Sequence Changes in a Nanobody Against a Gammaproteobacterial Tautomerase

The surface that the binder covers on this target, a tautomerase enzyme from Gammaproteobacteria, is built mainly from one face of a long helix, joined by the end of a second helix and the loop that follows it. The helical face mixes nonpolar side chains with a lysine, while the second helix ends in a histidine and a glutamate. The binder is a nanobody, a single antibody domain that makes contact mostly through its three variable loops (CDR1 to CDR3). Every structure and every change in binding described here comes from a structure prediction model, and none has been tested in the laboratory.

Target sequence: MPFTRIALSKERFETVHAKISIILQQCLEEHFDVPTEDCFQMFDIFEPQQIKFNSYYPNLTQGRSESGILFHIFAGKTRSHAQKRALYRALNQRLTHEITISAEDIMVIIQFNNVEDWSFSSGLSAKDL

Starting binder sequence: EVQLVESGGGLVQAGGSLRLSCAASGFTVSGEVMTWYRQAPGKEREWVAAIDTIGSTRYADSVKGRFTISRDNSKNTVYLQMNSLKPEDTAVYYCNVLIALGPTRGRHYWGQGTQVTVSS

Predicted structure:
């Protein structure tokens, strides 16, 4: 059920989007109670001037670069703080190890709603499936 | 078939140097992020270094300044130059790659490893 928007630079998309997709999906399946193959991902490509992030909030030392990635995850059922912590940690570790990105360039925002807030197709509520 | 073969390990005195090689087949190293990991007896596998498709490198804090990852695309080989070796660097060293098998499927491939032993 989770749907994720992944905001990144054109260069990142062209070089590593497949690895990002694999890593994200594996982290969701392992740490976030996501069934195998339950995958909805959308890549949003941006130019540097389209992004206005604070460079150092909350306590960054190197600061955010123009090559940062935002994961905006929507889920129709809540998860515990422990599951969210595990997801944040795993995603950051996997990405920094496997696509050579700074830990400080990875941002994750999770937004929870209800199953009735989803219509996957055909005008049907996900709650009625 | 994707294969990775590490070589170049051995016994060396503290302060010495070694160069590890990871020969790859079944894919092109310049098209992938290539990584080195190590595992000491009784410890968990530890990430060491990575090189991406444009040559950017990253290192674990414990090896930064002493180890250098590089590649030779003509030989389809990745290297780990290890200088100023310490007894703490004693481990089996593995190279690794994540290969996409489908839109959201991938597999990690590992070599069999090469032993590095640093005596004091």
């Amino acid at each position: 059920m989770p749907f994720t928007r992944i905001a990144l630079s054109k260069e990142r998309f062209e070089t590593v989007h497949a690895k990002i997709s694999i890593i994200l999906q594996q982290c969701l399946e392992e740490h976030f109670d996501v069934p195998t193959e339950d995958c909805f991902q959308m890549f949003d490509i941006f130019e540097p001037q389209q992004i206005k992030f604070n460079s150092y909030y909350p306590n960054l030392t190197q600061g955010r670069s123009e090559s940062g990635i935002l994961f905006h995850i929507f889920a129709g059922k809540t998860r515990s703080h422990a599951q969210k912590r595990a997801l944040y940690r795993a995603l950051n570790q996997r990405l920094t190890h496997e696509i050579t990105i700074s830990a400080e360039d990875i941002m994750v925002i999770i937004q929870f709603n209800n199953v009735e807030d989803w219509s996957f197709s055909s005008g049907l509520s996900a709650k009625d499936l | 078939e994707v294969q990775l073969v590490e070589s170049g390990g051995g016994l060396v005195q503290a302060g010495g140097s070694l160069r590890l090689s990871c020969a790859a087949s079944g894919f092109t190293v310049s098209g992938e992020v290539m990584t080195w990991y190590r595992q000491a007896p009784g410890k968990e596998r530890e990430w060491v270094a990575a090189i991406d498709t444009i040559g950017s490198t990253r290192y674990a804090d414990s090896v930064k300044g002493r180890f250098t990852i590089s590649r030779d695309n003509s030989k389809n080989t990745v290297y780990l130059q290890m200088n100023s070796l310490k007894p703490e660097d004693t481990a089996v060293y593995y190279c690794n790659v994540l290969i996409a098998l489908g839109p959201t499927r991938g597999r990690h491939y590992w070599g069999q490893g090469t032993q590095v032993t640093v005596s004091s």

Residues are numbered sequentially along each chain, not by an antibody scheme. In the starting model, binder Glu32 (CDR1) forms a salt bridge with target Lys19, the backbone of binder Leu98 (CDR3) hydrogen-bonds to the same lysine, and binder His108 (CDR3) hydrogen-bonds to target Glu98. Each trial below is compared with the baseline, the best design up to that point.

The first trial makes the substitution threonine 104 to methionine in CDR3. The threonine rests against target Gln25 and Cys39. Computationally, the binder carrying methionine binds favorably compared with the baseline, and it becomes the new baseline. Met104 lies against target Gln25 and Gln41, and the backbone of binder Gly106 gains a hydrogen bond to target Gln26. A longer, less polar side chain probably covers this patch better.

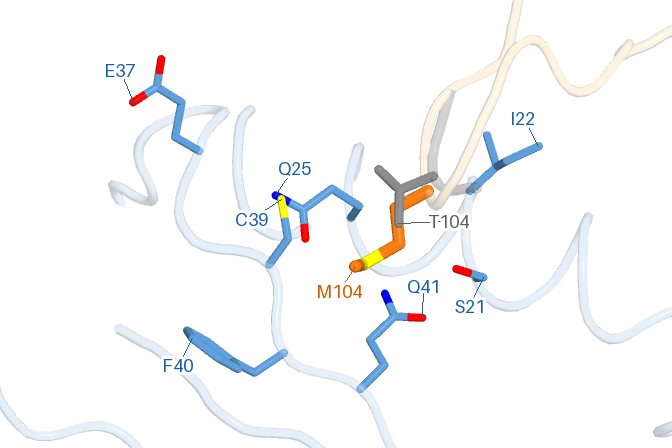
Threonine 104 to methionine, with the old side chain gray, the new one orange and target residues, including Gln25, Cys39 and Gln41, blue. The close-ups each come from a single predicted structure, whose polar contacts are dashed; the description keeps to bonds found in a majority of the models.

The second trial changes valine 33 to phenylalanine in CDR1, where the valine sits against target Lys19 and Glu98. The reading here is a probable large loss in affinity, so the baseline stands. The model offers no placement it trusts, and hence no contacts to compare; the greater bulk of phenylalanine is a likely cause.

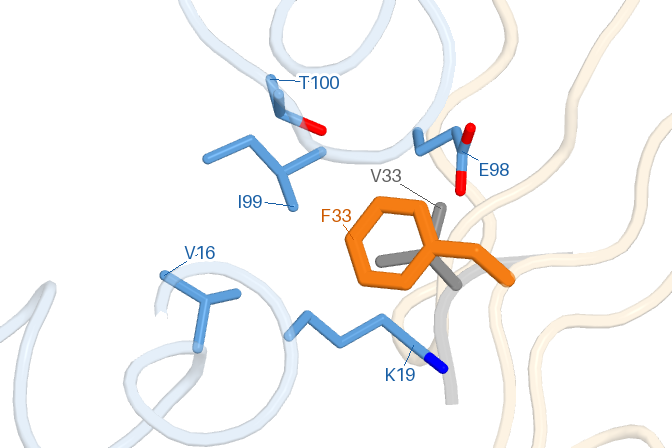
Valine 33 to phenylalanine, shown with target residues including Lys19, Glu98 and Ile99.

In the third trial the binder is changed by histidine 108 to aspartate in CDR3, at the residue that hydrogen-bonds to target Glu98. What follows for predicted binding is severe impairment, and the change is dropped. No reliable pose emerges. Aspartate would bring a negative charge towards a negatively charged glutamate, which probably disfavors the contact.

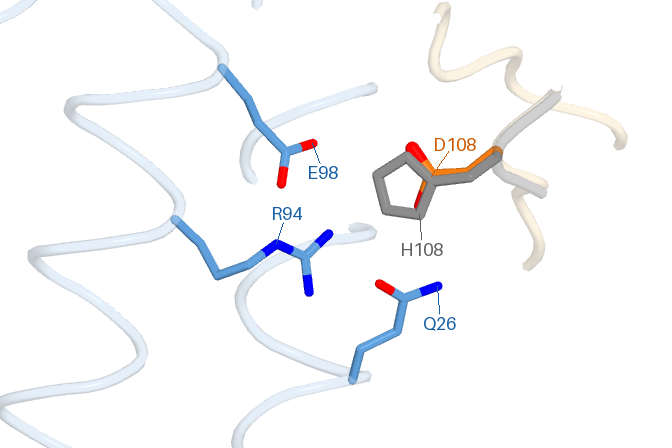
Histidine 108 to aspartate, shown with target residues Gln26, Arg94 and Glu98.

The fourth trial combines serine 56 to valine in CDR2 with glycine 106 to aspartate in CDR3. Ser56 only grazes target Thr100, while Gly106 hydrogen-bonds through its backbone to target Gln26. Regarding the target, the double variant is predicted to be a far worse binder than the baseline, which is kept. The interface is not modelled with confidence, and the trial cannot say which substitution does the harm.

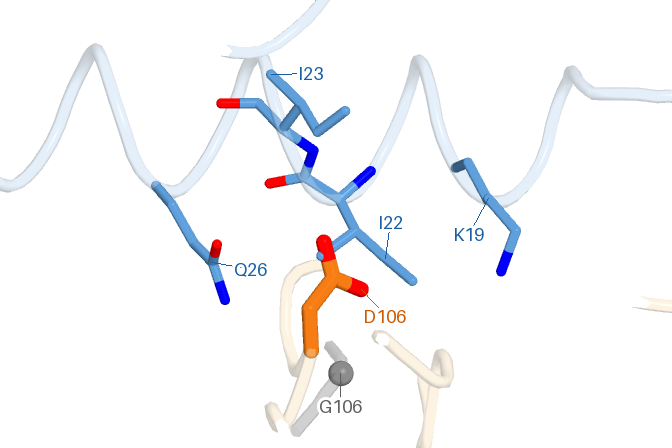
Glycine 106 to aspartate, the variant laid onto the earlier design's pose, with target residues including Lys19, Ile22 and Gln26.

The fifth trial replaces arginine 58 with asparagine in CDR2. The arginine side chain hydrogen-bonds to the backbone of target Thr96 and lies against Thr100. The variant's predicted grip on the target is tighter than before, and asparagine 58 enters the baseline. Asn58 makes the same contacts as the arginine did, so they do not explain the gain.

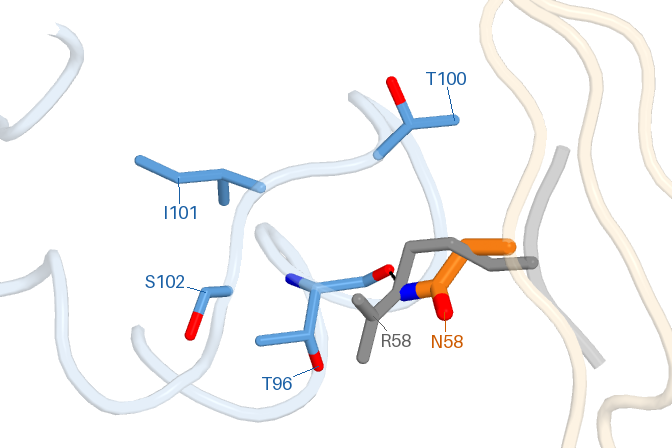
Arginine 58 to asparagine, shown with target residues including Thr96, Thr100 and Ile101.

The sixth trial pairs glycine 106 to histidine with histidine 108 to glutamine, both in CDR3. Gly106 now lies only loosely near target Ile22 and Gln26, and His108 hydrogen-bonds to target Arg94 and Glu98. Computationally, the binder carrying both changes binds very unfavorably compared with the baseline, which remains in place. The model gives no dependable contacts, and the two effects cannot be separated.

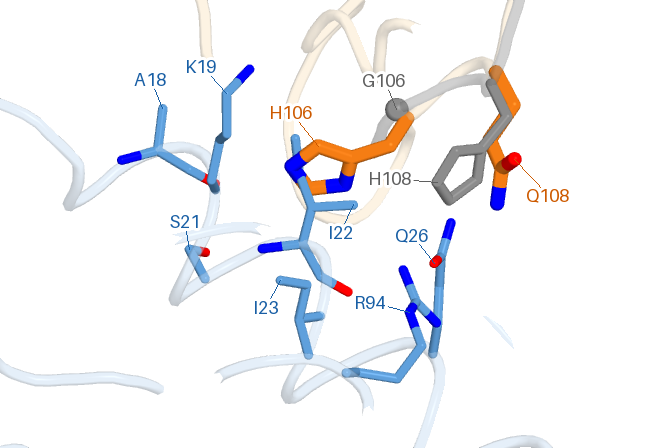
Glycine 106 to histidine and histidine 108 to glutamine, the variant laid onto the earlier design's pose, with target residues including Ile22, Gln26 and Arg94.

The seventh trial turns isoleucine 54 into aspartate in CDR2, where the isoleucine makes only slight contact with target Glu11 and Thr15. The reading is a probable loss in affinity, and isoleucine is retained. Asp54 lies close to Glu11, so repulsion between like charges is the likely reason. A new hydrogen bond from binder Asp52 to the backbone of target Thr100 does not make up for it.

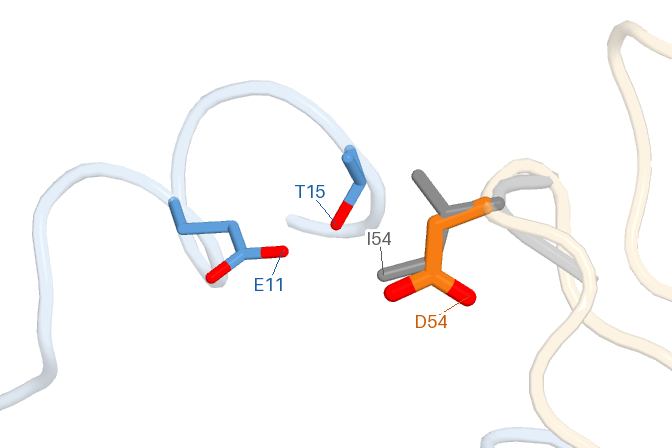
Isoleucine 54 to aspartate, shown with target residues Glu11 and Thr15.

In the eighth trial the binder is changed by leucine 98 to phenylalanine in CDR3. The leucine hydrogen-bonds through its backbone to target Lys19, and its side chain covers Lys19, Ile22 and Ile23. What follows for predicted binding is marked impairment, and leucine stays. No trustworthy pose is returned. Both side chains are nonpolar, so the size or shape of the ring is the more likely problem.

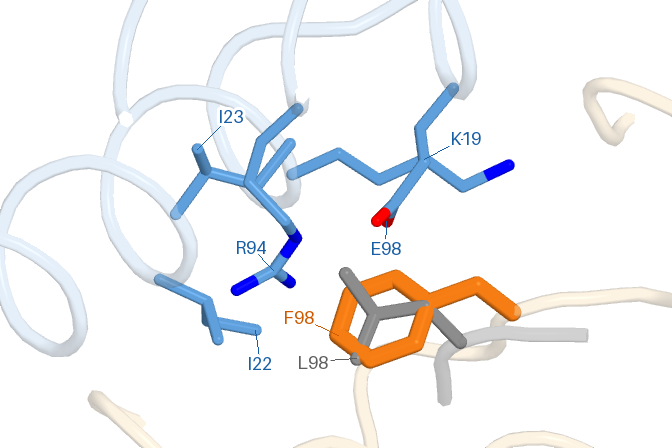
Leucine 98 to phenylalanine, shown with target residues including Lys19, Ile22 and Ile23.

The ninth trial returns methionine 104 to threonine, reversing the first substitution in a binder that now carries Asn58. The methionine touches target Gln25, Cys39 and Gln41. Regarding the target, the threonine variant is predicted to be a worse binder than the baseline, so methionine remains. Thr104 loses Gln41, probably because it is shorter. Elsewhere, the backbone of binder Pro103 gains a hydrogen bond to target Ser21, while binder His108 loses its bond to Arg94.

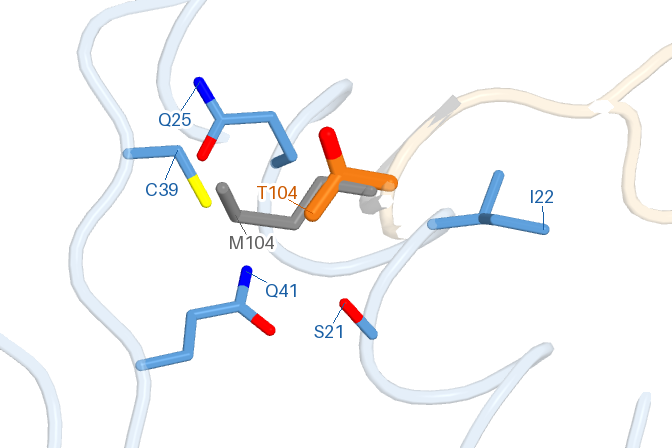
Methionine 104 to threonine, shown with target residues including Gln25, Cys39 and Gln41.

The tenth trial changes threonine 53 to arginine in CDR2, at a residue that just reaches target Thr15. The variant's predicted grip on the target is much looser than before, and the substitution is rejected. Arg53 does lie more fully against Thr15, but binder Leu98 loses its contact with target Ile23 and His108 its hydrogen bond to Arg94. The large side chain possibly disturbs these better contacts.

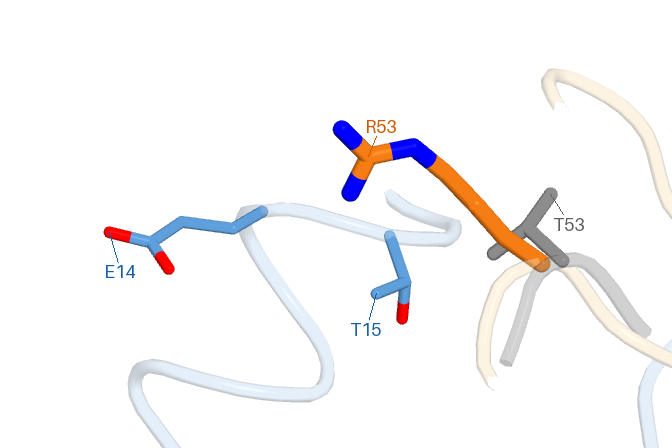
Threonine 53 to arginine, shown with target residues Glu14 and Thr15.

The eleventh trial tests glycine 106 to leucine alone, at the CDR3 position that lies lightly near target Ile22 and Gln26. Computationally, the binder carrying leucine binds far less favorably than the baseline, and glycine is kept. The pose is again unreliable. Since leucine is uncharged and nonpolar, added bulk is the likelier fault.

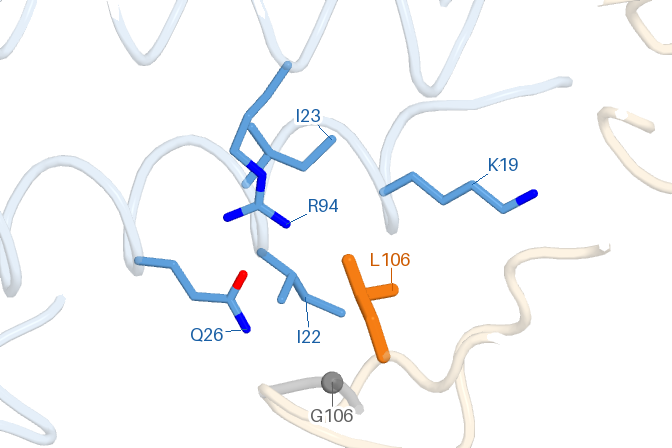
Glycine 106 to leucine, shown with target residues including Lys19, Ile22 and Gln26.

The twelfth trial joins glutamate 32 to tyrosine in CDR1 with alanine 100 to tyrosine in CDR3. Glu32 forms the salt bridge with target Lys19, and Ala100 merely brushes Ile22. The reading is a probable large loss in affinity, leaving the baseline unchanged. The binder adopts a different pose, in which Tyr32 has no lasting target contact while Tyr100 touches target Gln26 and Glu30 and hydrogen-bonds to Glu29 and the backbone of Gln26. Losing the salt bridge probably contributes, though the pairing leaves this unproven.

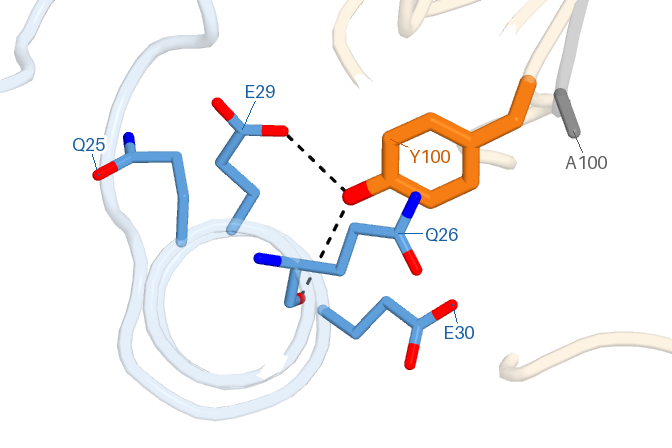
Alanine 100 to tyrosine, the old binder laid onto the new pose, with target residues Gln25, Gln26, Glu29 and Glu30.

In the thirteenth trial the binder is changed by methionine 104 to serine and arginine 105 to serine, both in CDR3. Met104 covers target Gln25, Cys39 and Gln41, and Arg105 forms a salt bridge with target Glu37. What follows for predicted binding is impairment, and neither change is adopted. Ser104 keeps Gln25 and hydrogen-bonds to Ser21, but Ser105 only skims Ile22. The lost nonpolar cover and the lost charge pairing may both matter; their shares are unknown.

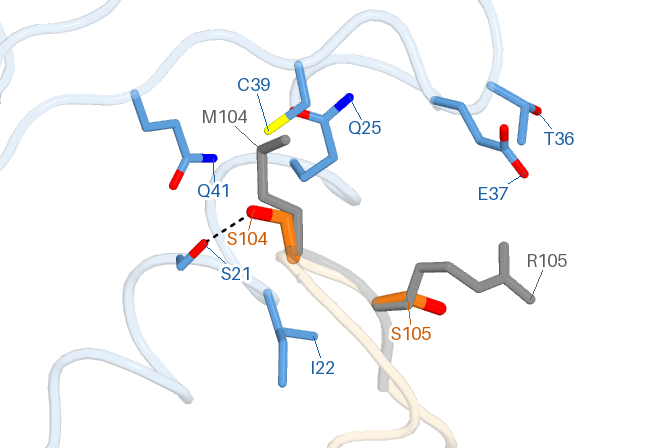
Methionine 104 to serine and arginine 105 to serine, shown with target residues including Gln25, Glu37 and Gln41.

The fourteenth trial combines threonine 35 to isoleucine in CDR1 with threonine 53 to serine in CDR2. Thr35 has slight contact with target His97, and Thr53 with Thr15. Regarding the target, the double variant is predicted to be a far better binder than the baseline, and both substitutions are carried forward. Ile35 rests against target Glu98, Ser53 still only grazes Thr15, and neighboring binder Ile54 now lies against Glu11 and Thr15. The added nonpolar contact probably helps, but the trial does not divide the credit.

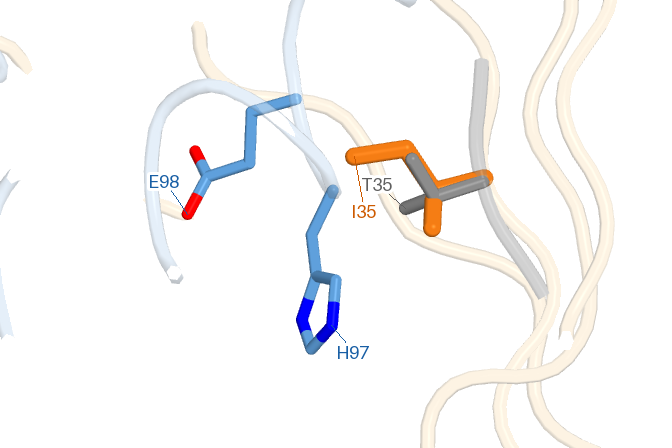
Threonine 35 to isoleucine, shown with target residues His97 and Glu98.

The fifteenth trial returns serine 53 to threonine while keeping Ile35. The serine makes only slight contact with target Thr15. The variant's predicted grip on the target is looser than before, so serine stays. Thr53 touches Thr15 as lightly as serine did, but binder Ile54 loses its contacts with Glu11 and Thr15. The slightly bulkier threonine may hinder its neighbor.

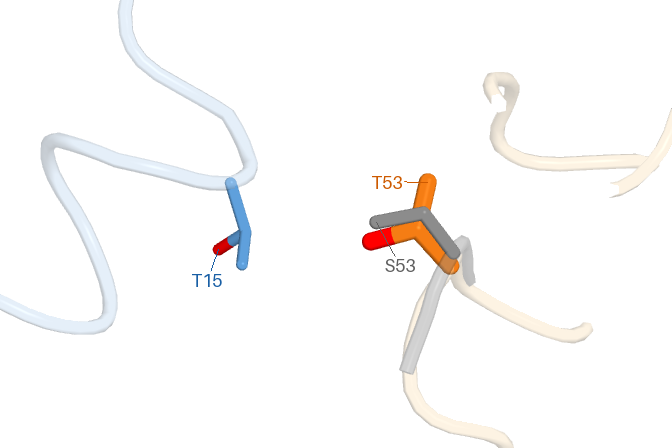
Serine 53 to threonine, shown with target residue Thr15.

The sixteenth trial combines leucine 98 to phenylalanine with glycine 106 to tyrosine, both in CDR3. Leu98 covers target Ile22 and Ile23 and hydrogen-bonds through its backbone to Lys19; Gly106 does the same to Gln26. Computationally, the binder carrying both changes binds very unfavorably compared with the baseline, which is retained. Phe98 keeps its contacts and adds Lys19, while Tyr106 touches Ile22 and Gln26 and hydrogen-bonds to Gln26. However, binder Val33 loses Lys19, Ile54 loses Thr15 and Met104 loses Cys39, perhaps because two large rings crowd the interface.

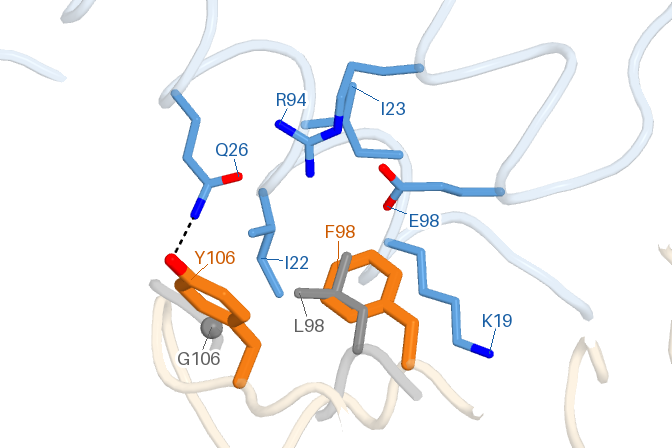
Leucine 98 to phenylalanine and glycine 106 to tyrosine, shown with target residues including Lys19, Ile22 and Gln26.

The best design overall is the baseline set in the fourteenth trial. It carries Ile35, Ser53, Asn58 and Met104, and is predicted to bind far better than the starting binder.

Final binder sequence: EVQLVESGGGLVQAGGSLRLSCAASGFTVSGEVMIWYRQAPGKEREWVAAIDSIGSTNYADSVKGRFTISRDNSKNTVYLQMNSLKPEDTAVYYCNVLIALGPMRGRHYWGQGTQVTVSS

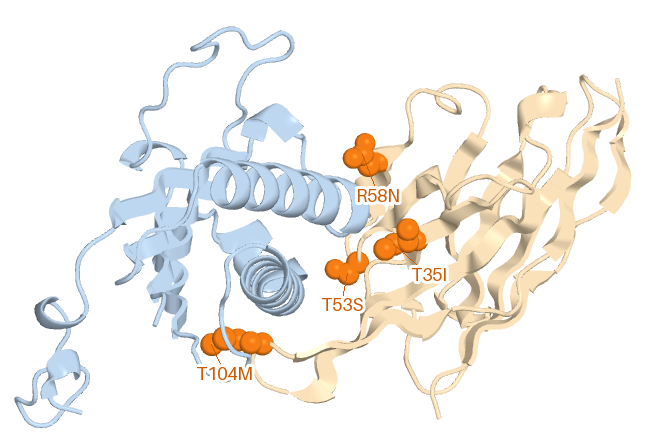
The whole final complex, with the target pale blue, the binder pale orange and the side chains that differ from the start shown as orange spheres.

Taken together, the predictions favor a binder that covers the helical face with nonpolar side chains of moderate size and meets its charges with suitable partners. At the center, leucine at 98 suits target Ile22 and Ile23, and phenylalanine fares badly there both alone and in a pair. Valine at 33 is likewise favored over phenylalanine. Methionine at 104 is preferred to threonine in both direct comparisons, and serine there does worse, although only alongside a change at 105. Glycine is favored at 106: leucine alone is strongly disfavored, and aspartate, histidine and tyrosine each appear in poor pairs.

Near target Glu11, position 54 favors isoleucine over aspartate, and position 53 favors small serine over threonine or arginine. Isoleucine at 35 is promising but never tested apart from Ser53. Asparagine at 58 is favored over arginine for reasons the contacts do not reveal. Histidine at 108 suits target Glu98 and Arg94 better than aspartate, while glutamine is tested only in a pair. Glutamate at 32 matches the positive charge of Lys19, though its value is never isolated. Binder Trp47 and Asp52 also hydrogen-bond to the target, at His97 and Thr100, but neither is varied. What the predictions advise against is negative charge near Glu11 or Glu98, and added bulk at positions 33, 53, 98 and 106.